Side-chain swaps in a minibinder against a Vibrio nigripulchritudo SMI1/KNR4 family protein

The site on this SMI1/KNR4 family protein from Vibrio nigripulchritudo consists mostly of loops, where nonpolar side chains lie among polar ones and exposed backbone. A helical minibinder must cover the former while leaving the latter with hydrogen-bond partners. All structures and binding effects described here are computed, not measured in a laboratory.

Target sequence: MLGDAQVDSLHDVINVYRCYHEPTPIPVGRPTSDQIRSLEAQLNVRFHPDYVTFLRSASDVVFGSLSPVTATLPNAHTHIVSVCRRAWQDGGVPQTLIPICHDNGDFYCVNPEGEVVYWSHQTHDLTDEKWHCIAQWIQCVLIDEELDQHVC

Starting binder, 68 residues: NKKKSKEEKKEEKKEEKKLKRFLKTLELFIANMINKLNKALEKGDEEEAEALFEEFLEPMAAWLKKNL

Here is the predicted structure of the unmutated complex.
């Protein structure tokens, strides 16, 4: 019963997030399933299902001051391959943690359980910050903190 | 004055977020343009590359006018 509500919750939160999208002259594209599989092969990882949903349905949204990963702009500093390379090779982030958003040398990362954790470049370790799922992270960080609302 | 300074810090943080959003959007636009231009040049289609470049200039100028 709650598992079904959690899946609907991610899509519901993404729909809310998309309402904040700021139009640009040329939109960021959404990745196809084939492009996501190609990214998994290129990075030698398997994305959590919620991370795939984020890439497919939310990675093209332009909103707020943070820079979540994008999946269709290979030349952007936000491109998932570039972000993962910086996090794993330069930042020392374990490859079991997959970055979802860069923050001034730090990284929000998705762990194998689908939780979001925060990596500090100053300590080279995780902080105490944790979001139970990507939906909670989108609501709390990408939306509420950007709007200066402290719901979570 | 301290009350005013705290309000000025809140407004400064708000303006900093606006600048970050503007720069992020500009970068995404430029990255998109470069991606499309690179694909045209890989095919050797210089006419497509020139047309794309001109296509980007007008929307870029309009977007800058609205957001500056």
């Amino acid at each position: 019963m709650l598992g079904d509500a959690q899946v609907d919750s991610l899509h519901d939160v993404i729909n809310v997030y998309r309402c904040y999208h700021e139009p640009t002259p040329i939109p960021v594209g959404r990745p196809t399933s084939d492009q996501i599989r190609s990214l998994e092969a290129q990075l030698n990882v398997r994305f959590h299902p919620d991370y795939v949903t984020f890439l497919r349905s939310a990675s093209d949204v332009v909103f707020g001051s943070l820079s979540p990963v994008t999946a269709t702009l290979p030349n952007a500093h936000t491109h998932i391959v570039s972000v993962c390379r910086r996090a794993w090779q330069d930042g020392g982030v374990p490859q079991t943690l997959i970055p979802i958003c860069h923050d001034n040398g730090d990284f929000y990362c998705v762990n194998p359980e689908g939780e979001v954790v925060y990596w500090s470049h100053q300590t080279h370790d995780l902080t105490d910050e944790k979001w139970h799922c990507i939906a909670q992270w989108i609501q709390c960080v990408l939306i509420d903190e950007e709007l200066d609302q402290h719901v979570c | 004055n301290k009350k005013k300074s705290k309000e000025e810090k809140k407004e400064e943080k708000k303006e900093e977020k606006k600048l970050k959003r503007f720069l992020k959007t500009l970068e995404l636009f430029i990255a998109n343009m470069i991606n499309k231009l690179n694909k045209a040049l890989e095919k050797g289609d210089e006419e497509e590359a020139e047309a794309l470049f001109e296509e980007f200039l007008e929307p870029m100028a309009a977007w800058l006018k609205k957001n500056l």

Binder helix 1 runs past target loops 62–67, 22–28 and 72–78, while helix 2 meets target P25 and I26. Every swap is in the binder, and each mutant is made from, and compared with, the best design so far.

(1) The predicted effect of E27D on binding is positive. In helix 1, E27 lies against target H77 and hydrogen-bonds to it. The shorter aspartate keeps both interactions and adds a hydrogen bond to the H77 backbone, suggesting that its reach suits this loop better. Binder K24 also gains contact with target S67, and binder A31 with target N75. The swap is kept.

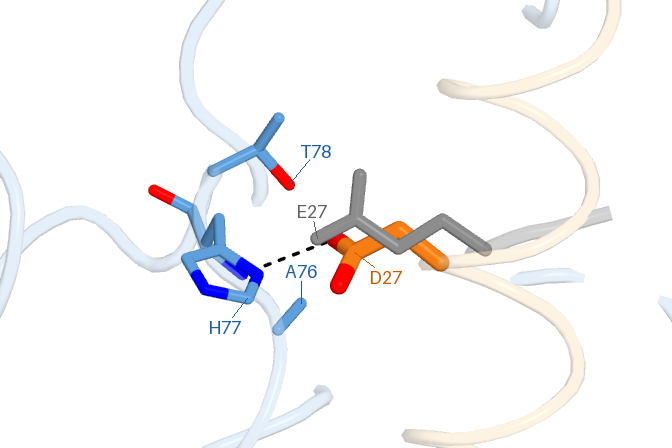
E27D beside target A76, H77 and T78, with the old side chain gray, the new one orange and target residues blue. These views use one predicted model apiece and draw its polar contacts as dashes; the text counts only contacts that most of the models share.

(2) Given F56H, the mutant is expected to surpass the best design so far. Both rings rest against target I26 from helix 2. With the smaller, more polar histidine, binder M33 also reaches I26 and binder M60 reaches target P25, so the gain may come from closer seating of the neighbors. H56 is carried forward.

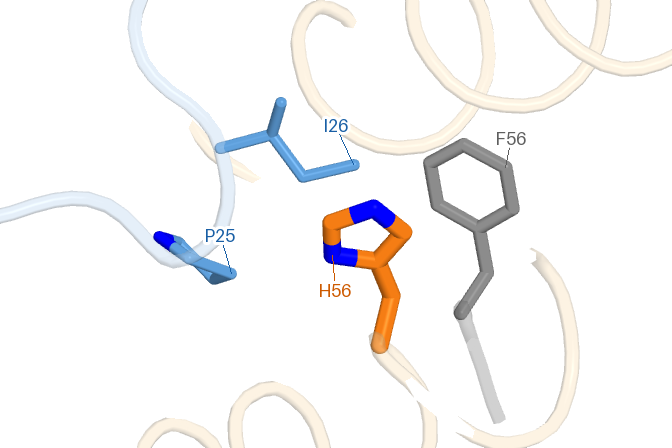
F56H with target P25 and I26.

(3) K20L+H56I is modelled as a worse binder. Leucine keeps the contact of K20 with target S65 but cannot make its hydrogen bond to target N104. Isoleucine still meets target I26, yet binder M33, M60 and T25 lose their contacts with target I26, P25 and T24, respectively. Either swap could be responsible, and both are dropped.

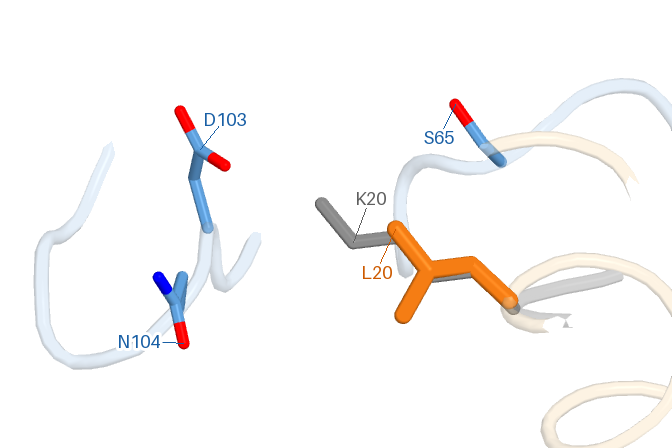
K20L with target S65, D103 and N104.

(4) With K20R+D27N+F29M, the predicted interaction is essentially unaffected. R20 trades the hydrogen bond to target N104 for a salt bridge with target D103. N27 preserves the hydrogen bonds to target H77, which therefore seem not to require a charge, but loses target A76. In helix 1, M29 keeps target P25 and gives up I26. Gains and losses may cancel, and none of the swaps is kept.

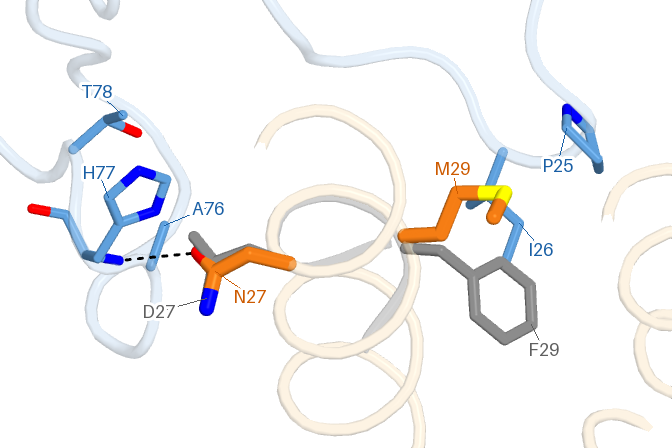
D27N and F29M with target P25, I26, A76, H77 and T78.

(5) K18R+N35L has a positive predicted effect on binding. Neither residue at helix 1 position 18 contacts the target steadily, and leucine, like asparagine, only grazes target T72, L73 and P74. The contacts do not explain the gain or assign it to one swap. Both are carried forward.

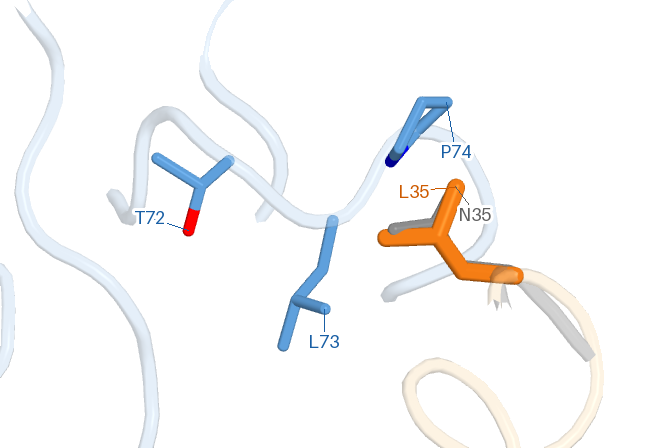
N35L with target T72, L73 and P74.

(6) E7A+K17R+F29H is expected to fall short of the best design so far. Binder position 7 makes no steady target contact in either form. K17 simply lies against target S65, whereas R17 adds a hydrogen bond to it, a contact with target Q149 and a salt bridge with target E146. H29 exchanges target I26 for T24, and binder T25, L28 and M60 lose contacts on the same loop. These losses may outweigh the new polar bonds. The mutant is set aside.

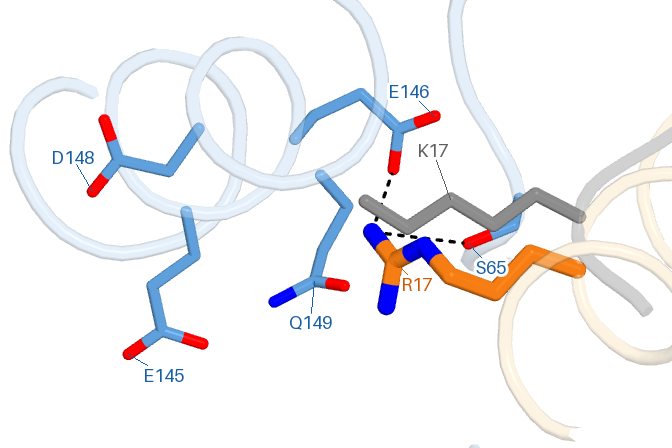
K17R with target S65, E145, E146, D148 and Q149.

(7) The E15R mutant is predicted to bind about as well as the best design so far. This helix 1 position has no steady target contact before or after, which probably explains why reversing its charge matters little. E15 stays.

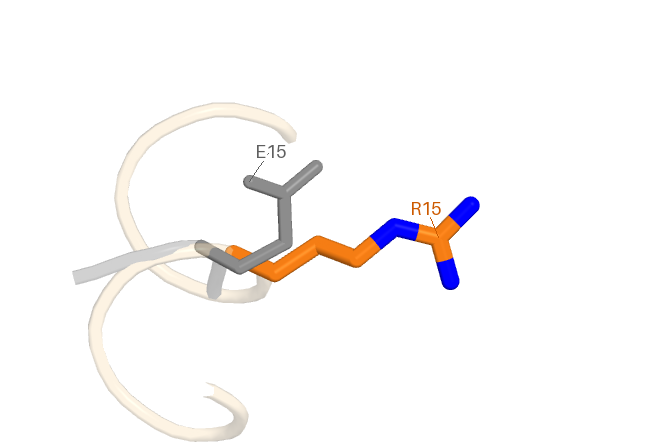
E15R, with no target residue close enough to be drawn.

(8) The modelled interaction is largely unchanged by K17R alone. Arginine again hydrogen-bonds to target S65 and reaches Q149, here without the salt bridge. Such bonds may gain little over those that water supplies. The decline in mutant 6 thus probably involves its other swaps or their combination. K17 stays.

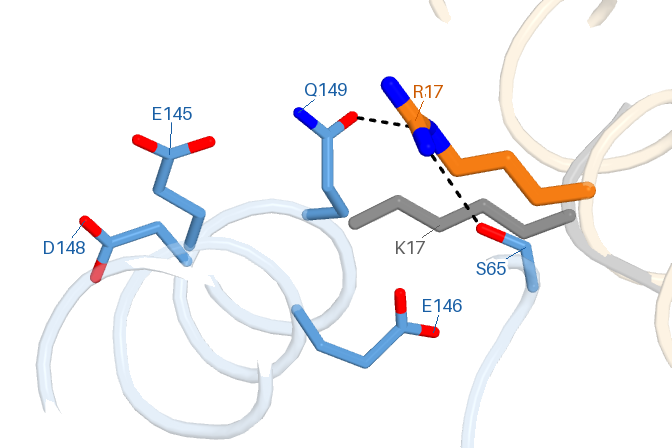
K17R with target S65, E145, E146, D148 and Q149.

(9) The predicted effect of A31D is strongly negative. The methyl group of A31, in helix 1, nestles against target L73, N75 and A76. Aspartate retains only A76, and binder D27 loses its hydrogen bond to the target H77 backbone. A larger, charged group probably fits this close approach poorly and is costly to strip of water. A31 stays.

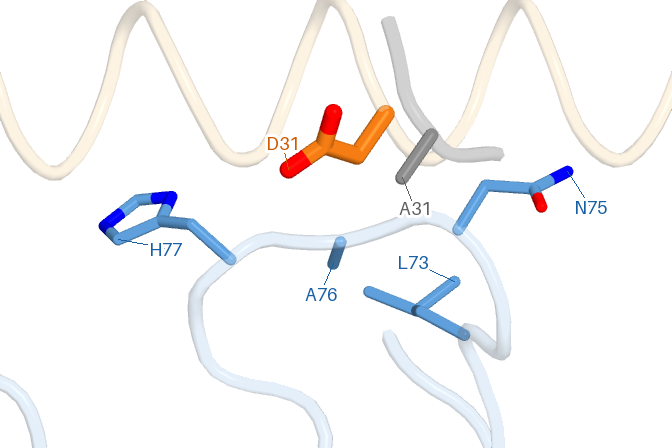
A31D with target L73, N75, A76 and H77.

(10) Given K24Q+A31S+L35A, binding is expected to fall far below that of the best design so far. No reliable pose emerges, so the new contacts are unknown. The swaps remove the lysine that hydrogen-bonds to the backbone of target F63, G64 and L66, make position 31 polar, and shorten the leucine near target P74. Losing that amine, well suited to backbone carbonyls, is a plausible cause but is not tested alone. All three swaps are dropped.

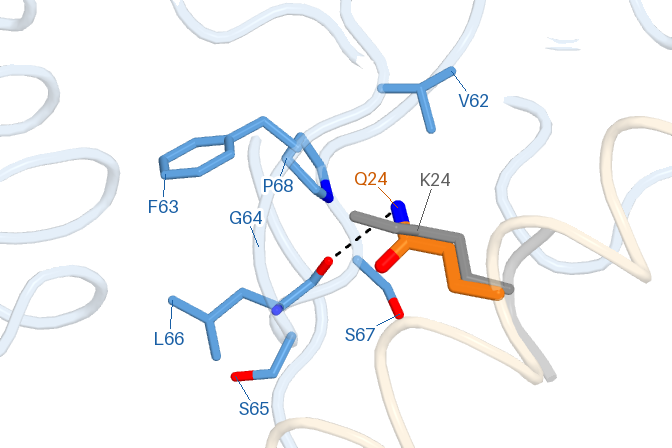
K24Q with target V62, F63, G64, S65, L66, S67 and P68.

(11) R21Y is modelled as about as good a binder as the best design so far. In helix 1, R21 forms a salt bridge with target E22 and lies along G64 and S65. Tyrosine rests against E22 and G64, so ring contact may compensate for the lost charge pair. R21 stays.

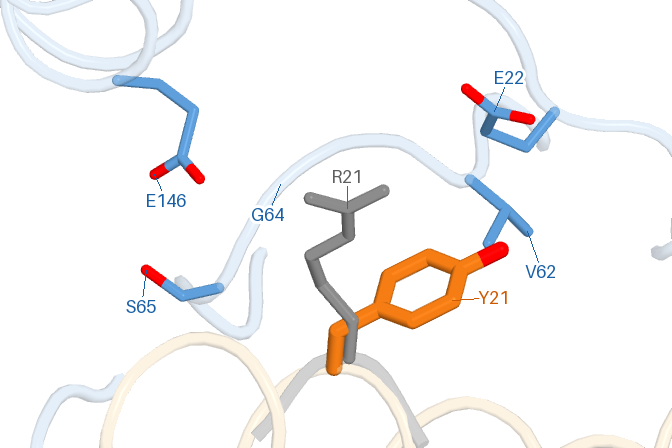
R21Y with target E22, V62, G64, S65 and E146.

(12) The predicted interaction changes little with K17R+M60L. R17 touches target S65 and Q149 and engages target E146 through a salt bridge and a backbone hydrogen bond. In helix 2, the shorter L60 only brushes target P25, which methionine contacts more fully. Extra polar bonds from position 17 again bring no net gain, and neither swap is kept.

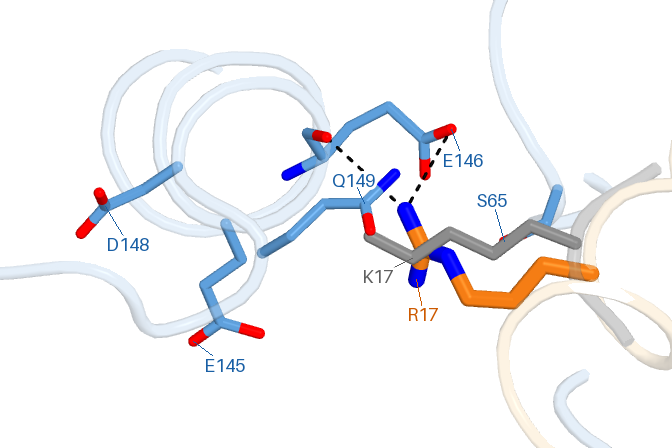
K17R with target S65, E145, E146, D148 and Q149.

(13) F29H+L52T has a negative predicted effect. H29 touches target P25 and I26 as phenylalanine does, and position 52 has no steady target contact either way. However, binder T25, M33 and M60 all lose contact with this loop. Threonine favors helices less than leucine and might unsettle helix 2, but the two swaps cannot be separated here. Both are dropped.

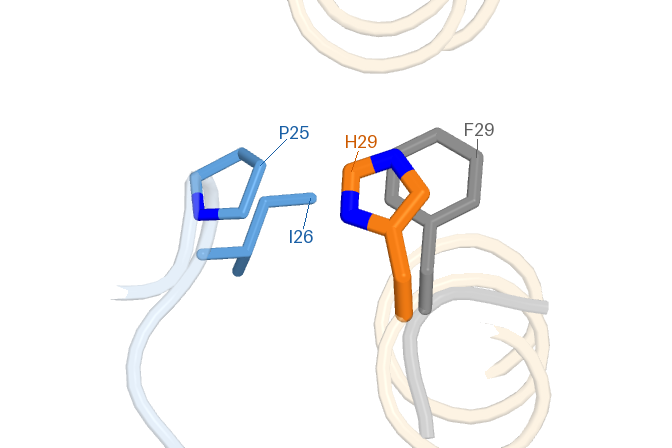
F29H with target P25 and I26.

(14) P59V is expected to roughly equal the best design so far. Valine, like proline, makes only glancing contact with target P25, while binder M33 and M60 lose target I26 and P25, respectively. Removing proline from helix 2 is apparently not enough for a gain. The swap is not kept.

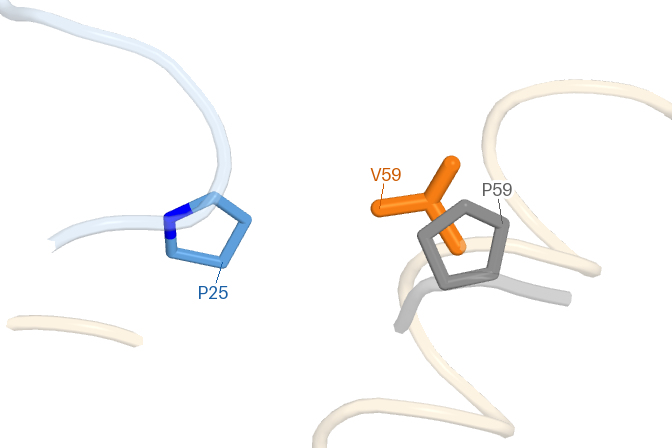
P59V with target P25, the old binder laid onto the new pose.

(15) N32D+P59A+M60L is predicted to be a better binder. In helix 1, D32 keeps target I26 and L73 but loses the asparagine's hydrogen bond to the target P27 backbone. A59 now sits against target P25 and I26, while L60 only skims P25. Binder T25, L28 and L35 gain contact with target P25, L73 and P74, respectively, although binder M33 loses I26. Small, helix-favoring alanine may allow a closer fit, but no swap is isolated. All three are carried forward.

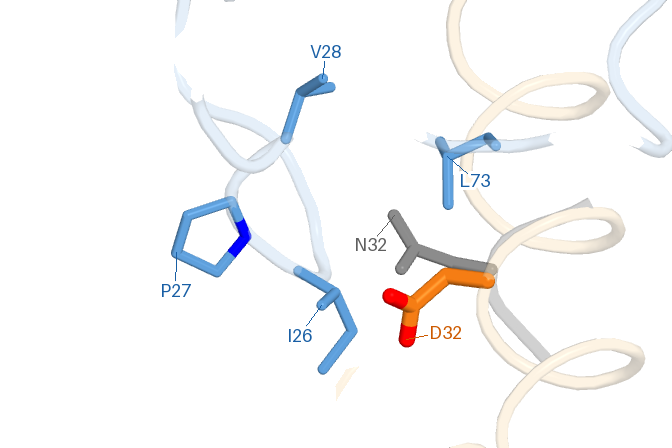
N32D with target I26, P27, V28 and L73.

(16) The modelled interaction is about the same with F29H alone. Histidine preserves the ring contacts with target P25 and I26, though binder D32 loses I26. The declines in mutants 6 and 13 may therefore reflect their other swaps or the earlier background. F29 stays.

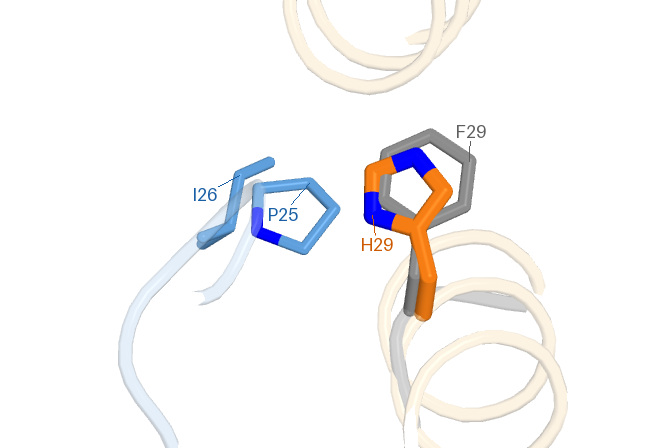
F29H with target P25 and I26.

The best design overall is mutant 15, which carries K18R+E27D+N32D+N35L+F56H+P59A+M60L. It has a confidently modelled interface and is predicted to bind far better than the starting design.

Final binder: NKKKSKEEKKEEKKEEKRLKRFLKTLDLFIADMILKLNKALEKGDEEEAEALFEEHLEALAAWLKKNL

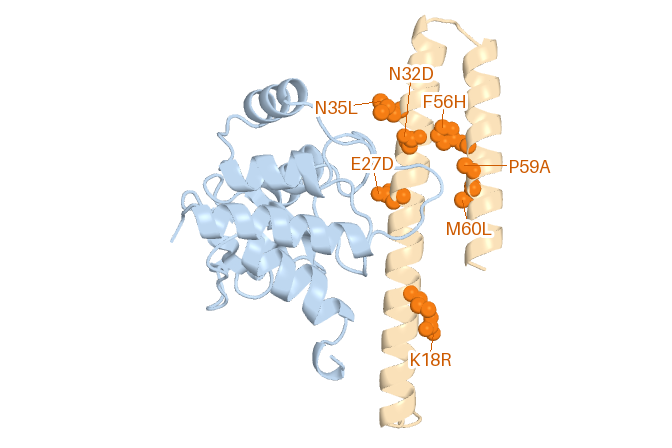
The final complex, with the target pale blue, the binder pale orange and side chains that differ from the start as orange spheres.

The predictions favor a short hydrogen-bonding side chain at binder position 27, aspartate or possibly asparagine, facing target H77, and a small nonpolar alanine at 31 against target L73, N75 and A76. They support retaining binder K24 at the backbone of target F63, G64 and L66, and a polar, positive side chain at 20 near target D103 and N104, though both rest on combined swaps. Around target P25 and I26, the favored arrangement is histidine at binder 56, a phenylalanine or histidine ring at 29, and A59 together with D32 and L60, with W63 alongside. Binder L28 and L35 cover target L73 and P74. Swaps at binder 15, 17 and 21 offer little predicted gain. The changes to avoid are aspartate at 31 and the combination K24Q+A31S+L35A, and, less certainly, swaps that loosen several contacts with target T24, P25 and I26 at once.